The binder covered a patch of strands on S-ribosylhomocysteine lyase from Borreliella afzelii, where aromatic and aliphatic side chains lay beside charged ones, and reached onto nearby loops, including the N-terminal stretch. Every structure and binding outcome here was computed, not measured.

Target: MKKITSFTIDHTKLNPGIYVSRKDTFENVIFTTIDIRIKAPNIEPIIENAAIHTIEHIGATLLRNNEVWAEKIVYFGPMGCRTGFYLIIFGNYESKDLIDLISWLFSEIVNFSEPIPGASHKECGNYKEHNLDMAKYESSKYLQILNNIKEENLKYP

Starting nanobody: QLQLVESGGGLVQAGGSMRLSCAASRNFEFYAVGWHRQAPGKQRELVAKIVFVLPLYADSVKGRFTISRDNTKNTVYLQMNSLKVEDTAVYYCAAETMEGDEEYWGQGTQVTVSS

In silico complex, binder last:
């Protein structure tokens, strides 16, 4: 049958952190979906849309070019609630296995000084906004959590 | 709550094709959505699911069935080709929260493959 969590997750107690959201398996293949929770939901202000878009573009590019993980990265995209991102990885992982990757990712975003990958400010009139300063700010706040990570940042409450 | 309604089932000859549709009552982008089936006397089994852009298939349908999603129509599809008699079942649409803590199910649609 399936991997259904037997407990409802209490988002009012969810801290920023790295969590395993779900694992999906068909015989020989396992995919791990990671909840990259940047903001405490319903407690902290959500991430501004322009910052979300900037983190998405830089983050996807960085992950695609990561020498160790690139071939395992299936998906990286924002949550509908704008408090974080989902990351799908080929393989069977626990949240602690991803600490180094996620810390590297957000450290690279904080230090990013190049043009935002795939961004165009006003080329066709239907551009998406970016905000590198806010992307760096949100990433730096999240890194403070990752640098002092505890069990409560790695397991759903 | 998320409501799911299947359509497209019926009778088809072996070797034929059929497309099932599942309409969601609201946006389902952030759900793991898929198709399960239950043949007479058997347990319900996962056939295919899609998680964001990731499609996953049971080995018994790989290469014959294709799952796809149209978020603008809040609809998930199962294209079934090269149908076999053993594909005969009630097919159910299901959606699961990304954390797996809630599930939603349709009423099912019968697919009958005749030899």
């Amino acid at each position: 049958m399936k991997k259904i969590t037997s407990f409802t997750i209490d988002h009012t107690k969810l801290n920023p952190g790295i969590y395993v959201s779900r694992k999906d398996t068909f015989e020989n293949v396992i995919f791990t979906t990671i909840d990259i929770r940047i903001k405490a939901p319903n407690i902290e202000p959500i991430i501004e849309n322009a910052a979300i878009h900037t983190i998405e573009h830089i983050g996807a590019t960085l992950l695609r070019n990561n020498e160790v993980w690139a071939e395992k990265i299936v998906y990286f995209g924002p949550m509908g609630c704008r408090t974080g991102f989902y990351l799908i990885i080929f393989g069977n992982y626990e949240s602690k296995d991803l600490i180094d990757l996620i810390s590297w990712l957000f450290s690279e975003i904080v230090n990013f000084s190049e043009p935002i990958p795939g961004a165009s400010h006003k080329e066709c009139g239907n551009y998406k906004e970016h905000n590198l300063d806010m992307a760096k700010y949100e990433s730096s706040k999240y890194l403070q959590i990752l640098n002092n990570i505890k069990e409560e940042n790695l397991k759903y409450p | 709550q998320l409501q799911l309604v299947e359509s497209g089932g019926g009778l088809v000859q072996a070797g034929g094709s059929m497309r099932l549709s599942c309409a969601a009552s609201r946006n389902f982008e952030f759900y793991a959505v898929g198709w399960h089936r239950q043949a007479p006397g058997k347990q319900r089994e996962l056939v295919a699911k899609i998680v964001f852009v990731l499609p996953l298939y049971a080995d018994s349908v790989k290469g014959r069935f294709t799952i796809s999603r149209d978020n603008t129509k809040n609809t998930v599809y199962l294209q079934m080709n090269s149908l076999k008699v053993e594909d005969t079942a009630v097919y159910y649409c299901a959606a699961e929260t990304m954390e797996g803590d809630e599930e939603y199910w349709g009423q099912g649609t019968q697919v009958t493959v005749s030899s």

Numbering ran sequentially along each chain, without an antibody scheme. Each round applied swaps to the best binder so far, called the reference.

Round 1 combined F52I and M98F. In CDR2, Phe52 had rested on target Tyr75, Tyr86 and Ile88. In CDR3, Met98 had touched target Arg22, Thr33 and Tyr86, with backbone hydrogen bonds to Ser21 and Arg22. The swaps left a far weaker predicted binder. It could not be placed reliably, so contacts offered no explanation.

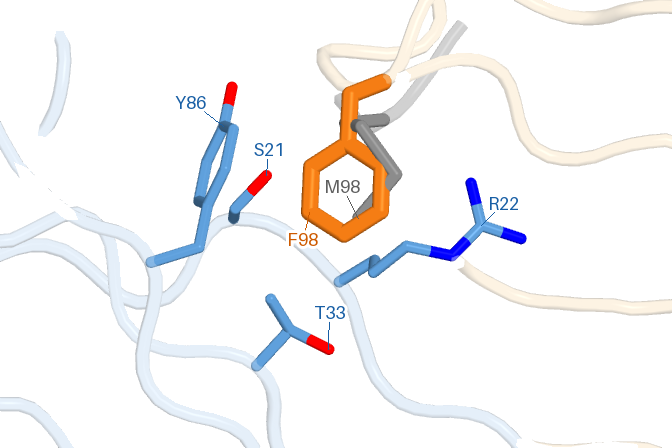
M98F is shown with target Ser21, Arg22, Thr33 and Tyr86, the old side chain in gray, the new in orange and the target residues in blue. The close-ups each come from a single predicted structure, whose polar contacts are dashed; the description keeps to bonds found in a majority of the models.

Round 2 made D101R and E102M in CDR3. Asp101 had touched target Thr8, while Glu102 had no steady partner. As modeled, the pair appeared to impair binding. Arg101 hydrogen-bonded to target His11 and the Ile9 backbone, and Met102 grazed target Lys3 and Ile4. Packing contacts elsewhere, on target Met79, Arg22 and Tyr156, were lost, perhaps outweighing the gains.

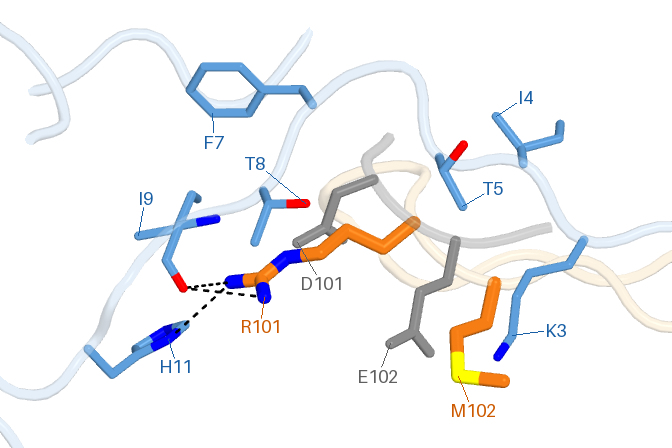
D101R and E102M are shown with target Lys3, Ile4, Thr8, Ile9 and His11.

Round 3 tried V51I, E96D and M98L. Val51 in CDR2 had grazed target Asp24 and Ile88, while Glu96 in CDR3 had formed a salt bridge with target Arg22, also a partner of Met98. The set was predicted to weaken binding greatly. No dependable pose emerged, and no swap could be singled out.

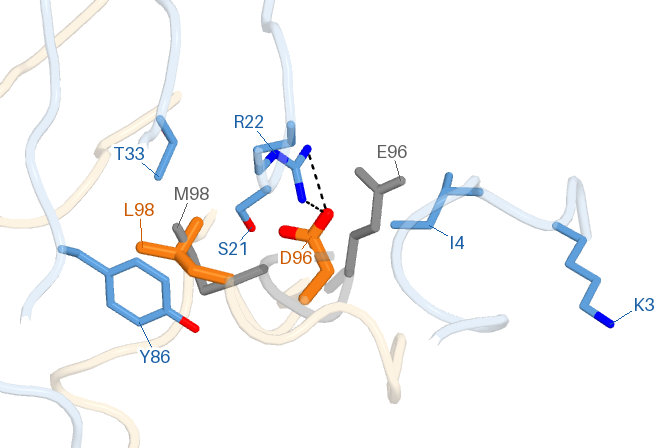
M98L and E96D are shown with target Lys3, Arg22, Thr33 and Tyr86.

Round 4 evaluated V51I, G100E and E102M. Gly100 in CDR3 had brushed target Thr5 and Arg22, and the other two positions had also made little contact. This binder was expected to bind far more weakly than the reference. Its placement was too uncertain to show why.

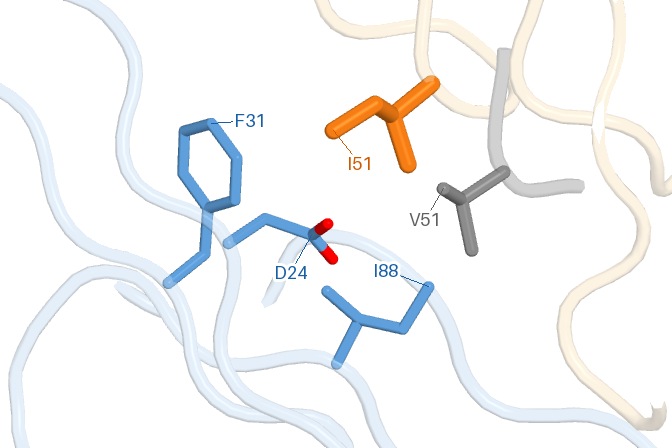
V51I is shown with target Asp24, Phe31 and Ile88.

Round 5 made L56W and Y57W in CDR2 and E99V in CDR3. Leu56 had lain against target Asp24, Phe26 and Phe31, and Tyr57 had skimmed Phe26. Glu99 had touched target Ile9 and Tyr156 and hydrogen-bonded to Tyr86. The resulting binder was predicted to stick far worse than the reference. Its pose was unreliable, though crowding by the tryptophans and loss of the hydrogen bond were plausible causes.

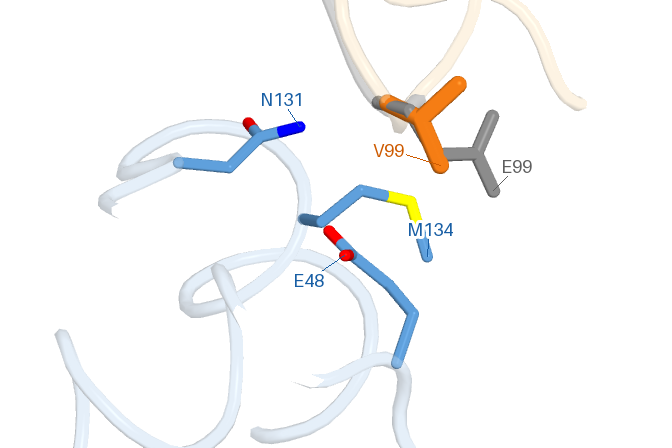
E99V is shown with target Glu48, Asn131 and Met134, with the old binder laid onto the new pose.

Round 6 combined V51I, F52L and M98L, at positions that had faced target Asp24, Tyr75 and Arg22 respectively. In the model, the binder appeared about as good as before, and the reference stayed. Ile51 settled against target Asp24, Leu52 kept the phenylalanine's partners, and Leu98 kept the backbone bonds but lost target Thr33. Ile51 and Leu98 were thus tolerable here, pointing to E96D or the particular combination in round 3.

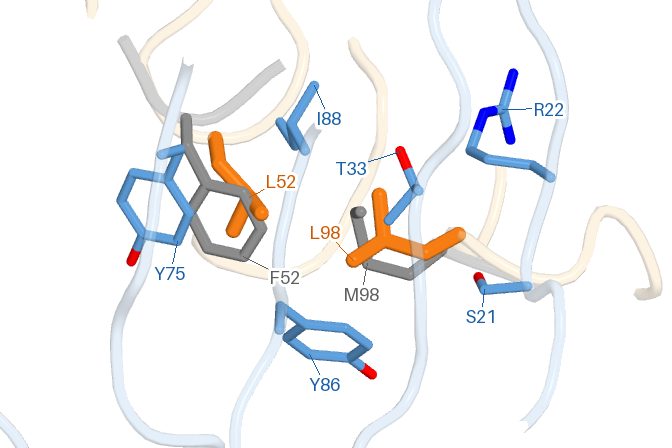
M98L and F52L are shown with target Arg22, Thr33, Tyr75, Tyr86 and Ile88.

Round 7 made F28V and A32V in CDR1 and V51I and V53T in CDR2. Phe28 had no steady partner, Ala32 had grazed target Arg22, Val51 had skimmed target Asp24 and Ile88, and Val53 had rested on target Tyr75. The swaps left a stronger predicted binder, which became the reference. Val32 now pressed on Arg22 and Ile51 on Asp24 and Ile88, while Thr53 only brushed Tyr75. Slightly larger side chains probably filled gaps, although no swap was tested alone.

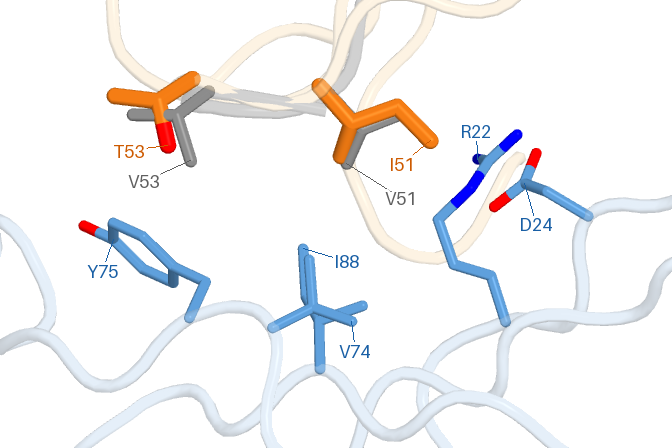
V51I and V53T are shown with target Asp24, Tyr75 and Ile88.

Round 8 repeated D101R and E102M. In this reference, Asp101 had touched target Thr8 and Glu102 had formed a salt bridge with target Lys3. As modeled, the pair appeared to leave binding about the same and was not kept. Arg101 made a backbone hydrogen bond with target Phe7 and Met102 met target Ser6, possibly offsetting the lost bridge. Set beside round 2, this showed that the pair's effect depended on the rest of the binder.

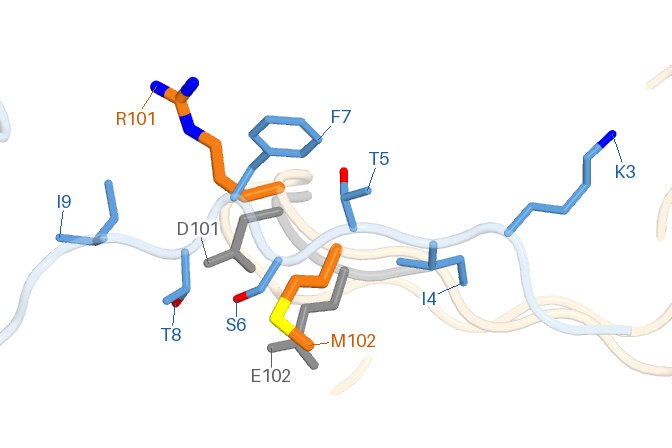
D101R and E102M are shown with target Lys3, Ser6, Phe7 and Thr8.

Round 9 tried K49N, E96D and Y104F. Lys49 in CDR2 had formed a salt bridge with target Asp24, Glu96 another with target Arg22, and Tyr104 in CDR3 had touched target Met1. The set was predicted to weaken binding. Asn49 met target Phe26, Asp96 paired with target Lys3 and Arg22, and Phe104 shifted to target Lys2. Losing the charge pair with Asp24 was a likely cost, though it was not isolated.

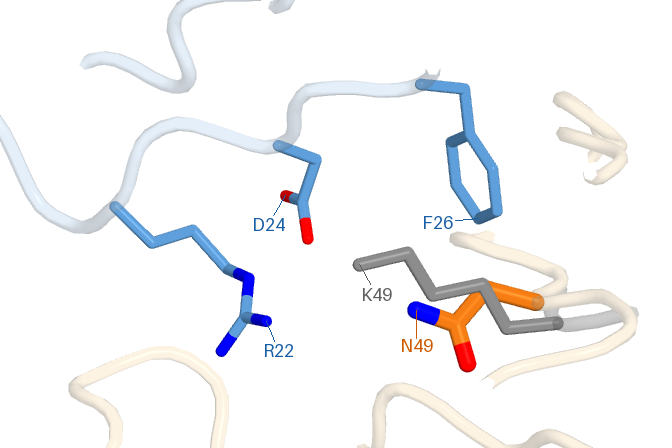
K49N is shown with target Arg22, Asp24 and Phe26.

Round 10 evaluated G100E and D101R. Gly100 had brushed target Phe7 and Arg22, and Asp101 had rested on target Thr8. This binder was expected to bind about as strongly as the reference, which stayed. Arg101 hydrogen-bonded to the Phe7 backbone. Glu100 formed a salt bridge with Arg22 but approached target Asp24, so repulsion may have cancelled the gain.

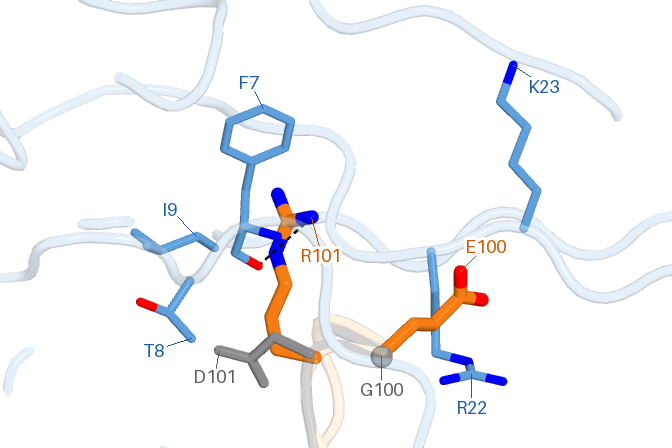
D101R and G100E are shown with target Phe7, Thr8 and Arg22.

Round 11 made the same G100E and D101R swaps along with P55T in CDR2, where Pro55 had no steady partner. This binder was predicted to stick slightly better and became the reference. Thr55 found no lasting contact either, and Glu100 and Arg101 merely skimmed the target's N-terminal loop, so the contacts did not explain the small gain.

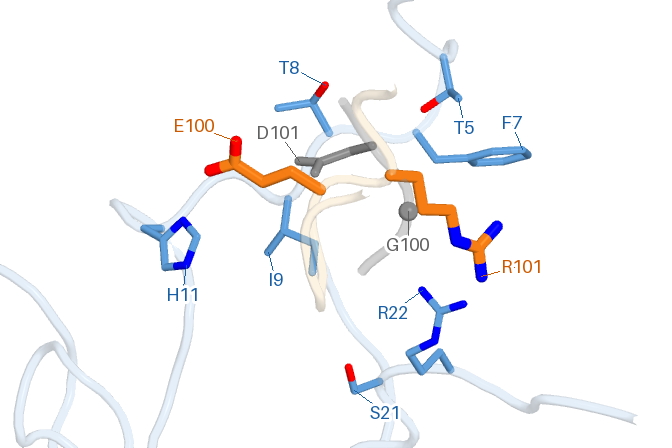
D101R and G100E are shown with target Thr5, Phe7, Thr8 and Arg22.

Round 12 combined L56M and M98Y. Leu56 had lain on target Phe26 and Phe31, and Met98 on target Arg22, Thr33 and Tyr86. In the model, the binder appeared far worse at binding. Both new residues kept those partners, but the backbone bond from position 98 to target Ser21 vanished, as did contacts made by binder Phe30, Val32 and Ile51. A ring at 98 may have been too bulky, consistent with round 1.

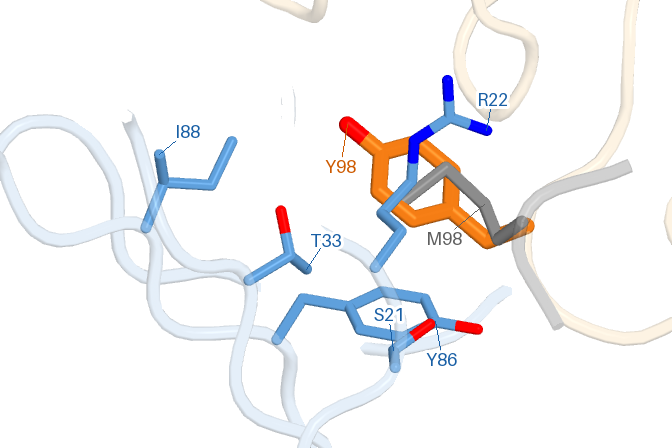
M98Y is shown with target Ser21, Arg22, Thr33 and Tyr86.

Round 13 made F52L and R101E. Phe52 had rested on target Tyr75 and Tyr86, and Arg101 had grazed target Thr5 and Phe7. The swaps left a stronger predicted binder, the new reference. Leu52 reached target Ile88 as well as both tyrosines. Glu101 hydrogen-bonded to the backbone of target Ile4 and Ile9, and binder Glu103 to that of target Lys2. Closer hydrophobic packing and a better anchored CDR3 may both have contributed.

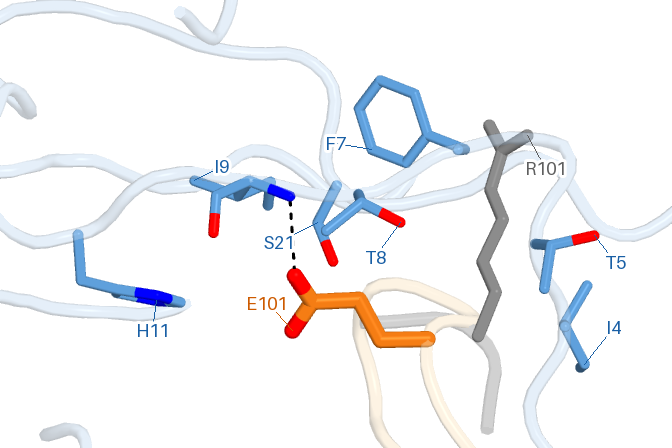
R101E is shown with target Ile4, Thr5, Phe7 and Ile9.

Round 14 tried K49Y, L54F and E101W. Lys49 had paired with target Asp24, Leu54 in CDR2 had nestled against target Phe31, Val74 and Ile88, and Glu101 had held target Ile4 and Ile9. The set was predicted to weaken binding sharply. No trustworthy pose remained, so added bulk and the lost salt bridge were only possible causes.

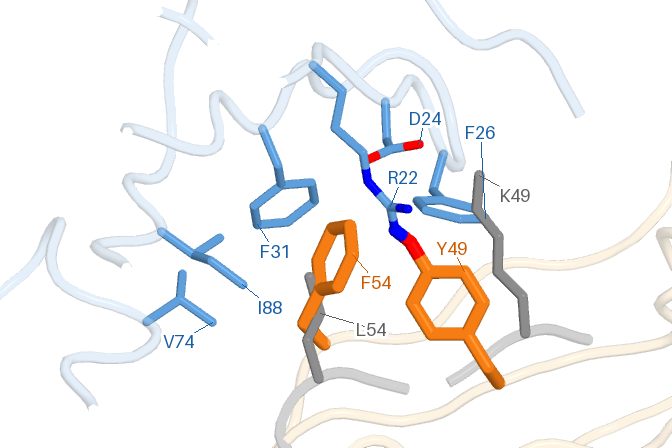
L54F and K49Y are shown with target Asp24, Phe31, Val74 and Ile88.

Round 15 evaluated V32S, E100G, E102P and E103D. Val32 had touched target Arg22, with which Glu100 formed a salt bridge in this reference. Glu102 had skimmed the target's N-terminus, and Glu103 had held target Lys2 and Ile4. This binder was expected to bind far more weakly. Its position was uncertain, but the swaps may have loosened the hold on Arg22 and distorted CDR3.

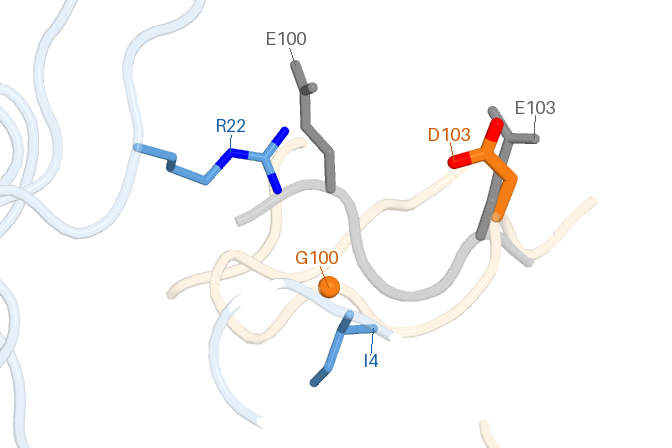
E100G and E103D are shown with target Ile4 and Arg22, with the old binder laid onto the new pose.

The best design came from round 13 and carried F28V, A32V, V51I, F52L, V53T, P55T, G100E and D101E. It was predicted to bind far better than the start, with a confidently modeled interface.

Final nanobody: QLQLVESGGGLVQAGGSMRLSCAASRNVEFYVVGWHRQAPGKQRELVAKIILTLTLYADSVKGRFTISRDNTKNTVYLQMNSLKVEDTAVYYCAAETMEEEEEYWGQGTQVTVSS

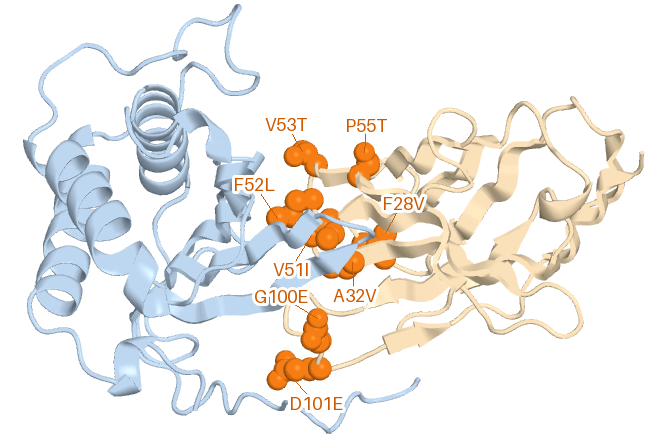
The final complex is shown with the target in pale blue, the binder in pale orange and side chains that differ from the start as orange spheres.

Overall, the predictions favored medium-sized aliphatic side chains over the strands: binder Ile51, Leu52, Leu54 and Leu56 on the surface around target Phe26, Phe31, Tyr75, Tyr86 and Ile88, and binder Val32 against target Arg22. They also favored matched charges, with binder Lys49 opposite target Asp24 and binder Glu96 and Glu100 opposite Arg22. In CDR3, position 98 suited methionine, or leucine in one setting, with its backbone bonded to target Ser21. Binder Glu99 reached target Tyr86, while binder Glu101 and Glu103 held the target's N-terminal backbone.

The predictions disfavored designs with aromatic rings at binder position 98, larger rings at 54, 56 or 101, a neutral residue at 49, aspartate at 96 or proline at 102. Every swap was made alongside others, so these preferences remained inferences from combinations.